The target was a bacterial STAS domain-containing protein.

Target sequence: MFEVEALVAKNRLVVRLWGDLTADEARRVGDAAVAAIDRLRPRFDLLSDLKGVTSLCSESTVQMRRIMEAAKARGFRRVVRVVGRSAEAALVFERTSREMGYDAYLAFSLEEAERLLDVGAP

Starting nanobody, numbered sequentially along the chain: EVQLVESGGRLVRTGGSLRLSCAASGSILNFIQIGWFRQAPGKEREVVALIYRDDGSPDHADFVKGRFTISRDNAKNTVYLQMNSLKPEDTAVYYCAAYVFYKNHKYWGQGTQVTVSS

Folding the sequences together gives this model.
């Protein structure tokens, strides 16, 4: 299951994942997120909420890389990842971000993730 | 440049307690976020606990809740991890890491080894 949202007023991409993410859902997340980036301004933030994820597939990594390539091309400011009960999901995304040359801030709740993004926001 | 130095890691027995310290070279109030991470041999580095600048709220990963507590002393520019009821699976190198709001990367300490024996 997933939600992808471009919060234009806050210049923020929100990607929420939960349950077992299938390869088809991963591709749809990639499509929606890349499209949403086109609606945002340079220096946008990305909030990735993984709190409810129980399992991921290898396609999730492929689509994360695709999203982050588009984000780099547009110019992102800050990435925050909400982590929860599934350490495996958090570890996969931590490794992928390290390989792509950026660090995500971490939070254990959406509320704290939003506070991290509000620090130094225009 | 931010420098972080962890200390306090040692060999302890199962059920024991240990307090780790992370001393910062500057004011910890300049960090948006400070956290403790750990890496066991052959595993990826994982987040253990986080503390935020604004209200000093601590938060902990589920696998350590009730056993570990992150805290800070702003006057000493130091963050602590109190570790109770230690188990062999807590054996790892423990790192502190911090973000400052003007940069998009973590600053890491060099780590401190915690070994929990039977």
């Amino acid at each position: 299951m997933f939600e992808v949202e471009a919060l234009v007023a806050k210049n923020r991409l929100v990607v929420r994942l939960w349950g077992d993410l299938t390869a088809d859902e991963a591709r749809r997340v990639g499509d929606a997120a890349v499209a949403a980036i086109d609606r945002l301004r340079p220096r946008f933030d990305l909030l990735s909420d993984l709190k409810g994820v129980t399992s991921l597939c290898s396609e999730s990594t492929v689509q994360m890389r695709r999203i982050m390539e588009a984000a780099k091309a547009r110019g992102f400011r800050r990435v925050v990842r909400v982590v929860g009960r599934s350490a495996e999901a958090a570890l996969v995304f931590e490794r992928t971000s390290r390989e792509m040359g950026y660090d995500a801030y971490l939070a254990f709740s959406l509320e704290e993730a939003e506070r991290l993004l509000d620090v130094g926001a225009p | 440049e931010v420098q972080l130095v962890e200390s306090g890691g040692r060999l302890v027995r199962t059920g024991g307690s240990l307090r780790l310290s992370c001393a910062a070279s500057g004011s910890i109030l300049n960090f948006i976020q400070i956290g403790w991470f750990r890496q066991a041999p052959g595993k990826e580095r994982e987040v253990v606990a986080l503390i935020y600048r604004d209200d000093g709220s601590p938060d902990h990963a589920d696998f350590v809740k009730g056993r570990f507590t992150i805290s800070r002393d702003n006057a000493k520019n130091t963050v602590y991890l109190q570790m109770n009821s230690l188990k062999p699976e807590d054996t790892a190198v423990y790192y502190c890491a911090a973000y400052v709001f003007y940069k998009n990367h973590k600053y890491w300490g060099q780590g401190t080894q915690v070994t929990v024996s039977s």

All structures and binding outcomes described here were computed rather than measured.

When Q33->D was made in CDR1, the binder was predicted to bind the target far worse than its parent, the starting design. Q33 had hydrogen-bonded to the backbone of target L106. Aspartate is shorter, negatively charged and unable to donate a hydrogen bond, so it probably could not keep that link, although the variant had no reliable pose in which to check this. The parent was kept.

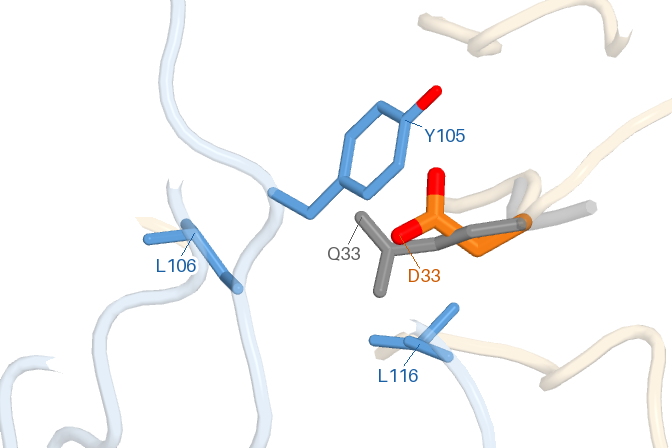
Q33->D laid onto the parent's pose, with the old side chain in gray, the new one in orange and target Y105, L106 and L116 in blue. The close-ups each come from a single predicted structure, whose polar contacts are dashed; the text follows the consensus of the predictions, so the two can differ.

The next step considered L50->Y in CDR2, which greatly worsened predicted binding. L50 had rested against target L106 and F108, a hydrophobic pair well matched to leucine. The variant could not be placed on the target with confidence. A larger ring with a polar tip may have crowded this patch, and the replacement was dropped.

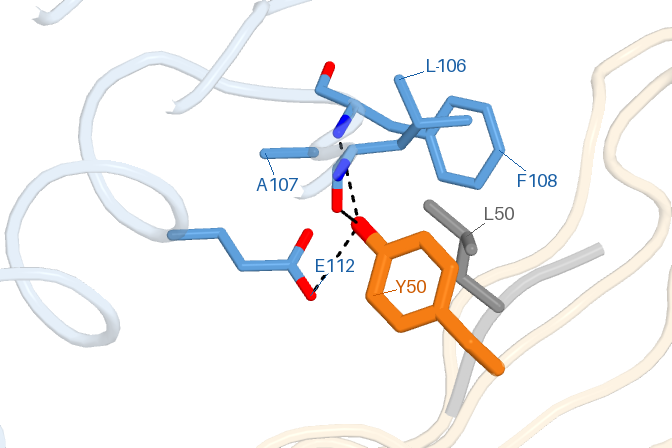
L50->Y beside target L106, A107, F108 and E112.

Given D59->I in CDR2, the binder was expected to bind far worse. D59 had lain against target F108, and the variant found no dependable binding position. That contact did not explain the loss, since isoleucine would ordinarily suit an aromatic neighbour. Its branched shape or the missing charge may have mattered, and D59 stayed.

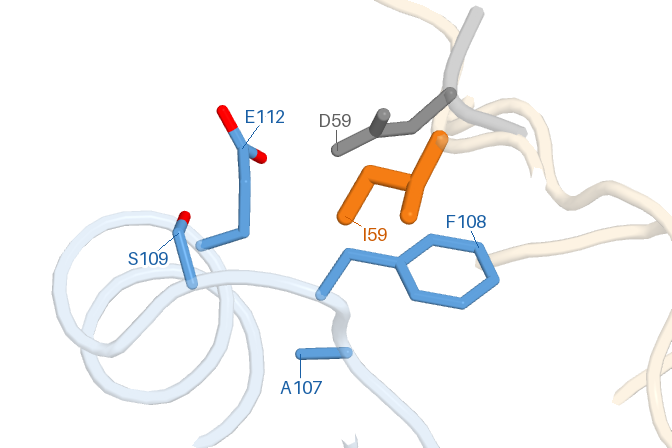
D59->I laid onto the parent's pose near target A107, F108, S109 and E112.

When Y52->F in CDR2 and N104->S in CDR3 were made together, predicted binding was far weaker. Binder Y52 had packed against target E112 and L116, while binder N104 had hydrogen-bonded to the backbone of target R77. The variant's pose was uncertain. Removing the hydroxyl or shortening the polar side chain could each have cost an interaction, but the step did not separate them. Neither was kept.

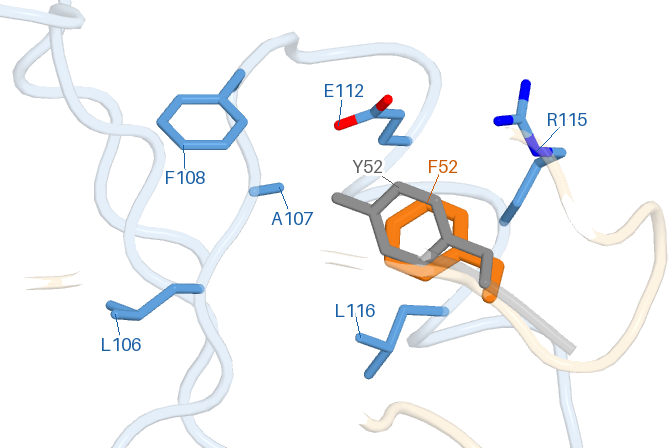
Y52->F among target L106, F108, E112, R115 and L116.

Next came L50->G, which sharply reduced modelled binding. Glycine removed the side chain that had covered target L106 and F108, and no trustworthy pose emerged. Together with the tyrosine result, this suggested that the patch needed a medium-sized hydrophobic partner, large enough to fill the space without overfilling it. Leucine was retained.

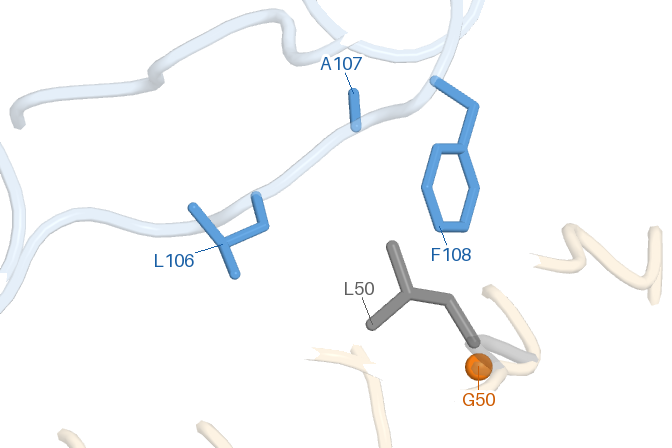
L50->G laid onto the parent's pose over target L106, A107 and F108.

Given D55->F in CDR2, the binder was predicted to bind the target better. D55 had made no consistent contact, whereas F55 lay against target E112, R115 and L116, and neighbouring binder D54 now reached target V119. The ring probably gained from covering the leucine and the carbon stems of the two charged residues. This variant became the parent.

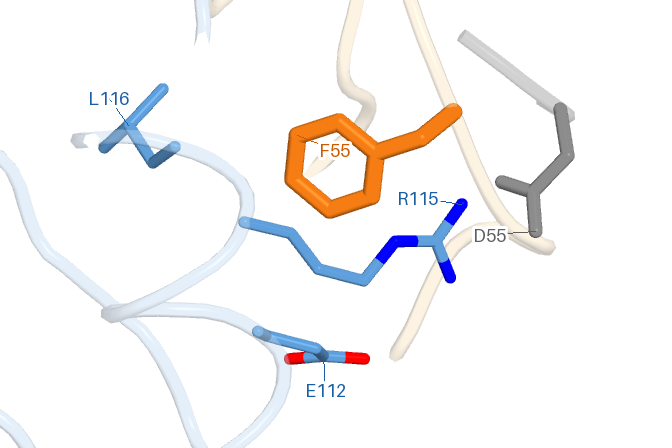
D55->F beside target E112, R115 and L116.

When Q33->N was made, the binder was computed to bind worse. N33 still hydrogen-bonded to the backbone of target L106, but binder Y52 lost its own bond to that backbone, and binder D62 lost its salt bridge with target R85. Holding the same bond with a shorter amide may have pulled the binder slightly out of position. Q33 was kept.

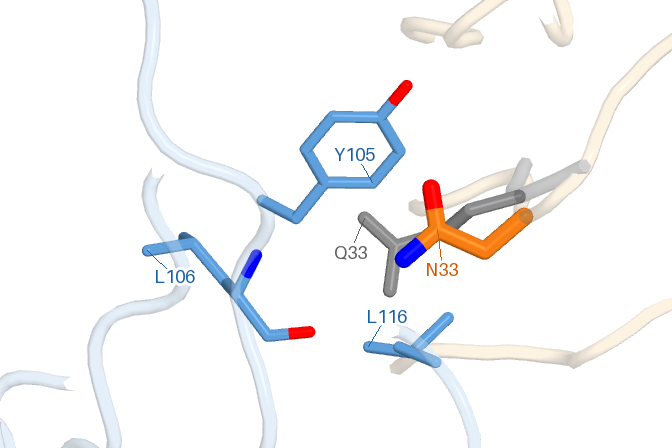
Q33->N near target Y105, L106 and L116.

The following step took up K106->N in CDR3, which weakened predicted binding. Binder K106 had formed a salt bridge with target E94, besides touching target D103 and bonding to it through its own backbone. Asparagine kept the D103 contacts but lost the bridge. Binder I32 also parted from target V119, and the bridge between binder D62 and target R85 disappeared. The short, neutral side chain apparently offered nothing in exchange, and the parent stood.

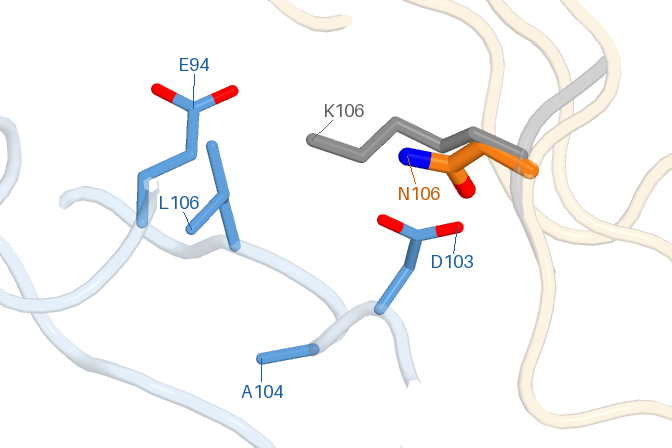
Binder K106->N with target E94, D103, A104 and L106.

Given I32->L in CDR1, the binder was expected to bind better. I32 had touched target Y105, L116 and V119, while L32 touched only Y105, and the backbone of binder K103 lost its hydrogen bond to that same tyrosine. These sparser contacts did not explain the improvement. L32 was carried forward with F55.

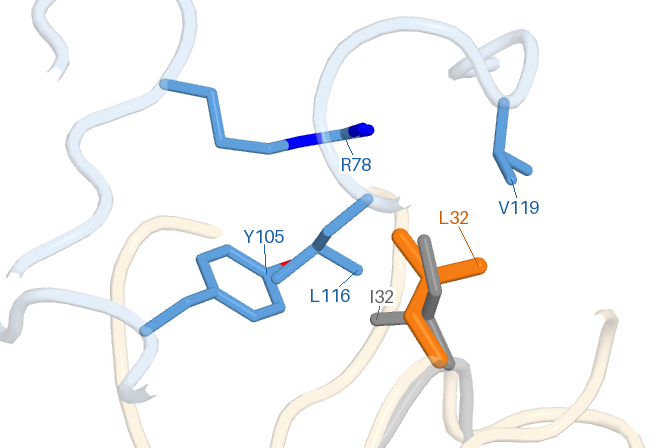
I32->L near target R78, Y105, L116 and V119.

When F55->N and N104->P were made together, the binder was predicted to bind far worse. N55 gave up the ring's packing against target E112, R115 and L116. Binder P104 kept a backbone-to-backbone bond with target D103 but lost asparagine's bond to the backbone of target R77. Other contacts shifted, with binder Y52 losing a hydrogen bond to target E112 and binder E44 moving from target L91 toward R95 and R98. Either replacement could have been responsible, and both were discarded.

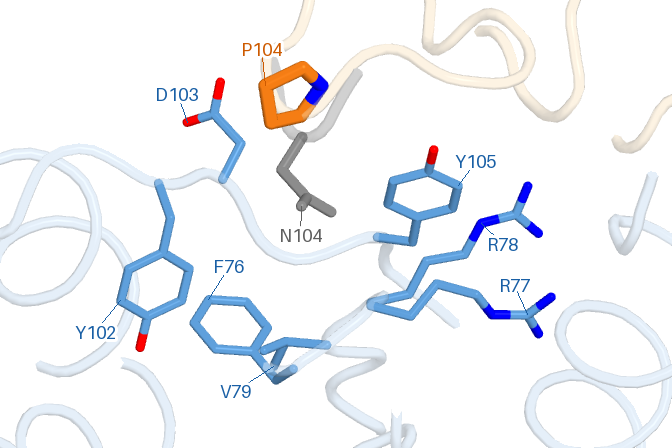
Binder N104->P among target R77, R78, Y102, D103 and Y105.

The next replacement was K106->Y, which improved modelled binding. Binder Y106 gave up the salt bridge with target E94 and kept the contacts with target D103, as asparagine had. It also packed against target L106 and hydrogen-bonded to its backbone, which probably more than repaid the lost charge. Around it, binder Y52 and Y99 gained contacts with target Y105, and binder F101 met target R78. Binder L32 left target Y105, and binder Y52 left target L106 and L116. The variant became the parent.

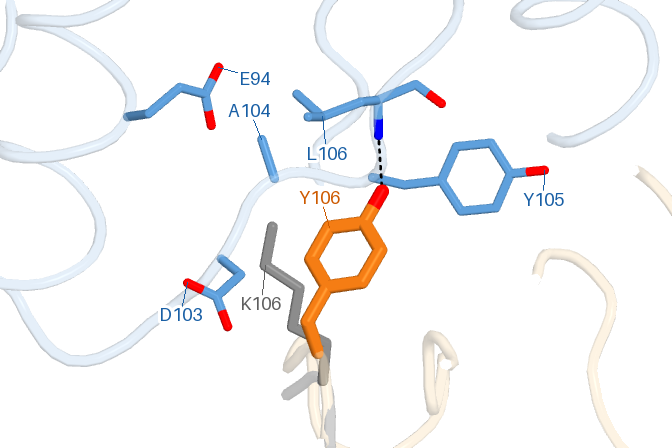
Binder K106->Y with target E94, D103, A104, Y105 and L106.

Given F55->W, the binder was expected to bind about as well as before. In this parent F55 lay against target R115 and V119, and W55 lay against R115 and L116. The larger ring seemed only to trade one hydrophobic neighbour for another, so phenylalanine stayed.

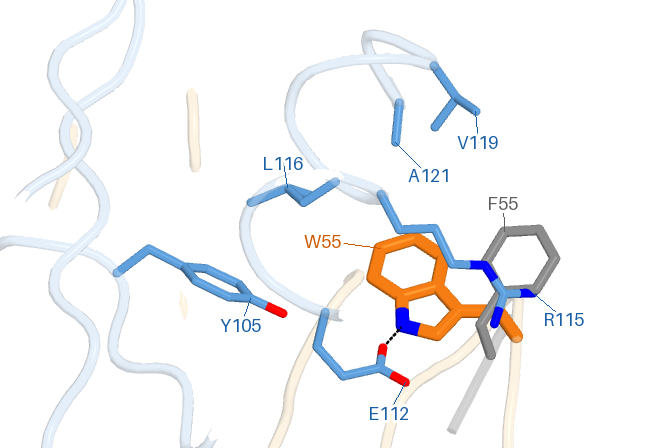
F55->W near target E112, R115, L116 and V119.

When V100->G and H105->Q were made together in CDR3, the binder was predicted to bind better. Binder V100 had had no stable contact, and G100 only grazed target R78. Binder H105 had bonded to target D103 and the G101 backbone and leaned on target Y102, whereas Q105 merely brushed G101 and D103. Elsewhere, binder A61 settled against target F108, binder F101 exchanged its packing against target R78 for a backbone hydrogen bond, and binder Y99 lost its bond to the backbone of target Y105. The loop may have relaxed into a better fit, but the contacts gave no clear reason, and neither replacement could be credited alone. Both entered the parent.

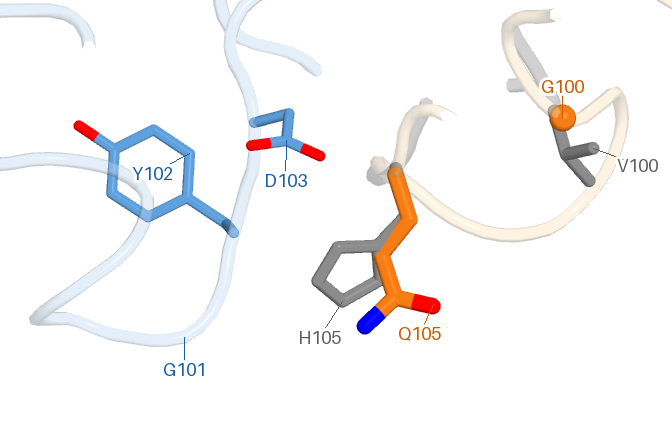
Binder V100->G and H105->Q with target G101, Y102 and D103.

The step after that considered F101->P in CDR3, which worsened computed binding. Binder F101 had touched target P122 and bonded through its backbone to target R78, while P101 held no lasting contact. Proline removes the aromatic ring and restricts the backbone, and either effect could have loosened this part of the loop. F101 was kept.

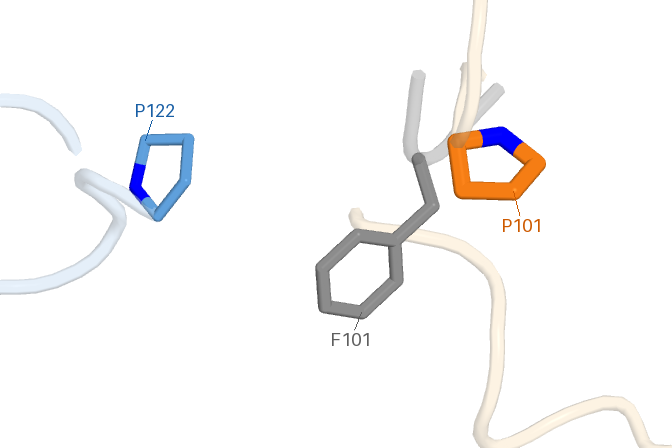
Binder F101->P beside target P122.

Given Q33->G in CDR1 and Y99->T in CDR3, the binder was predicted to bind far worse. Binder Q33 had touched target Y105 and bonded to the L106 backbone. Binder Y99 had lain along target D103, A104 and Y105 and bonded to the D103 backbone. The variant had no reliable pose, plausibly because both replacements cut back side chains holding the same stretch of the target. Their shares could not be separated, and the parent was unchanged.

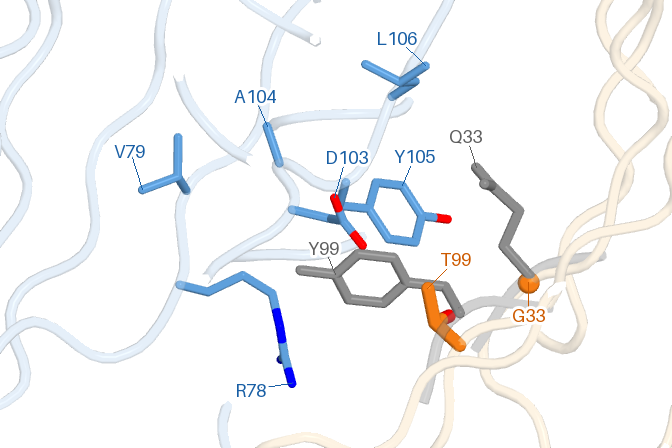
Q33->G and Y99->T laid onto the parent's pose near target R78, V79, D103, A104, Y105 and L106.

When Y99->G was made alone, modelled binding was again far weaker. G99 only skimmed target Y105, losing the ring's broad packing and the bond to the backbone of target D103. Binder Y106 also stopped packing against target L106, and binder D59 came near the like-charged target E112. Binder Y52 regained contacts with target L106 and L116, evidently without making up the loss. This pointed to Y99 as an anchor, and it was retained.

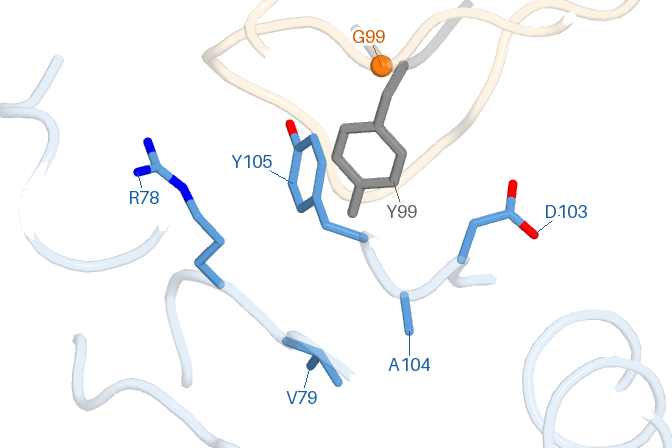
Y99->G near target R78, V79, D103, A104 and Y105.

Then came F55->D, which left predicted binding about the same. By this point F55 had no consistent target contact, and neither did the restored aspartate. Binder Y52 traded its packing against target Y105 for a bond to the F108 backbone, and binder N104 gained a bond to target R78. The ring's earlier benefit apparently depended on contacts that had faded as CDR3 changed. The parent, with F55, was kept.

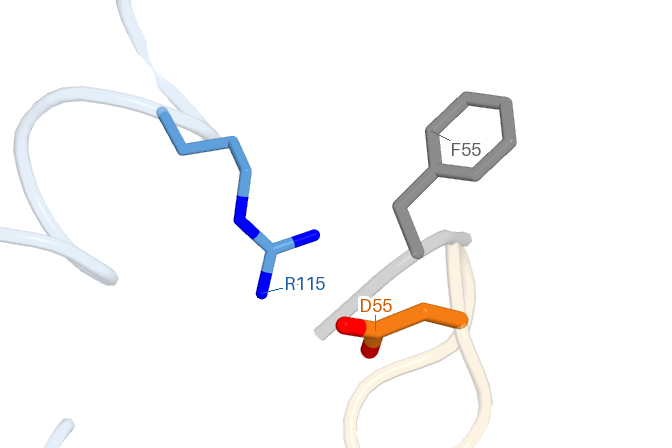
F55->D beside target R115.

The best design overall carried I32->L, D55->F, V100->G, H105->Q and K106->Y. It was predicted to bind far better than the start, and its interface was modelled with confidence.

Best design: EVQLVESGGRLVRTGGSLRLSCAASGSILNFLQIGWFRQAPGKEREVVALIYRDFGSPDHADFVKGRFTISRDNAKNTVYLQMNSLKPEDTAVYYCAAYGFYKNQYYWGQGTQVTVSS

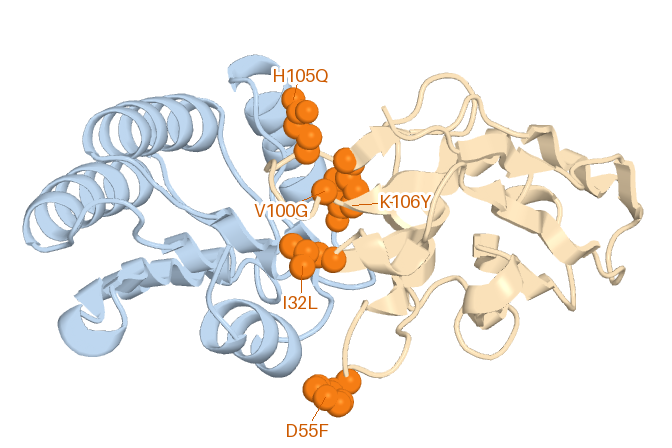
The whole final complex, with the target in pale blue, the binder in pale orange and the side chains that differ from the start as orange spheres.

Taken together, the predictions favored a binder that held the target from D103 to F108, covering its side chains while hydrogen-bonding to its backbone. Tyrosine suited binder positions 99 and 106, probably because it could do both jobs, and position 33 did best with the reach and neutral amide of glutamine. The hydrophobic patch at target L106 and F108 favored leucine at binder position 50, with framework F37, V47 and A61 lying alongside. Leucine was also preferred to isoleucine at binder position 32, for no reason evident in the contacts.

Around this core, the predictions favored keeping binder D59, which in the best design touched target F108 and formed a salt bridge with target R85, and binder F101, which met target R78 and P122. Binder Y52 and N104 made contacts too, but were only replaced together with another residue, and the salt bridge from binder E44 to target R95 was never tested directly. Binder G100 and Q105 were favored as a pair, while an aromatic ring at position 55 appeared to help only when it reached the target.

The predictions argued against shortening binder Q33, removing the ring of Y99, putting glycine or tyrosine at position 50, isoleucine at 59 or proline at 101, and giving up the charge at 106 without gaining packing and a hydrogen bond in return.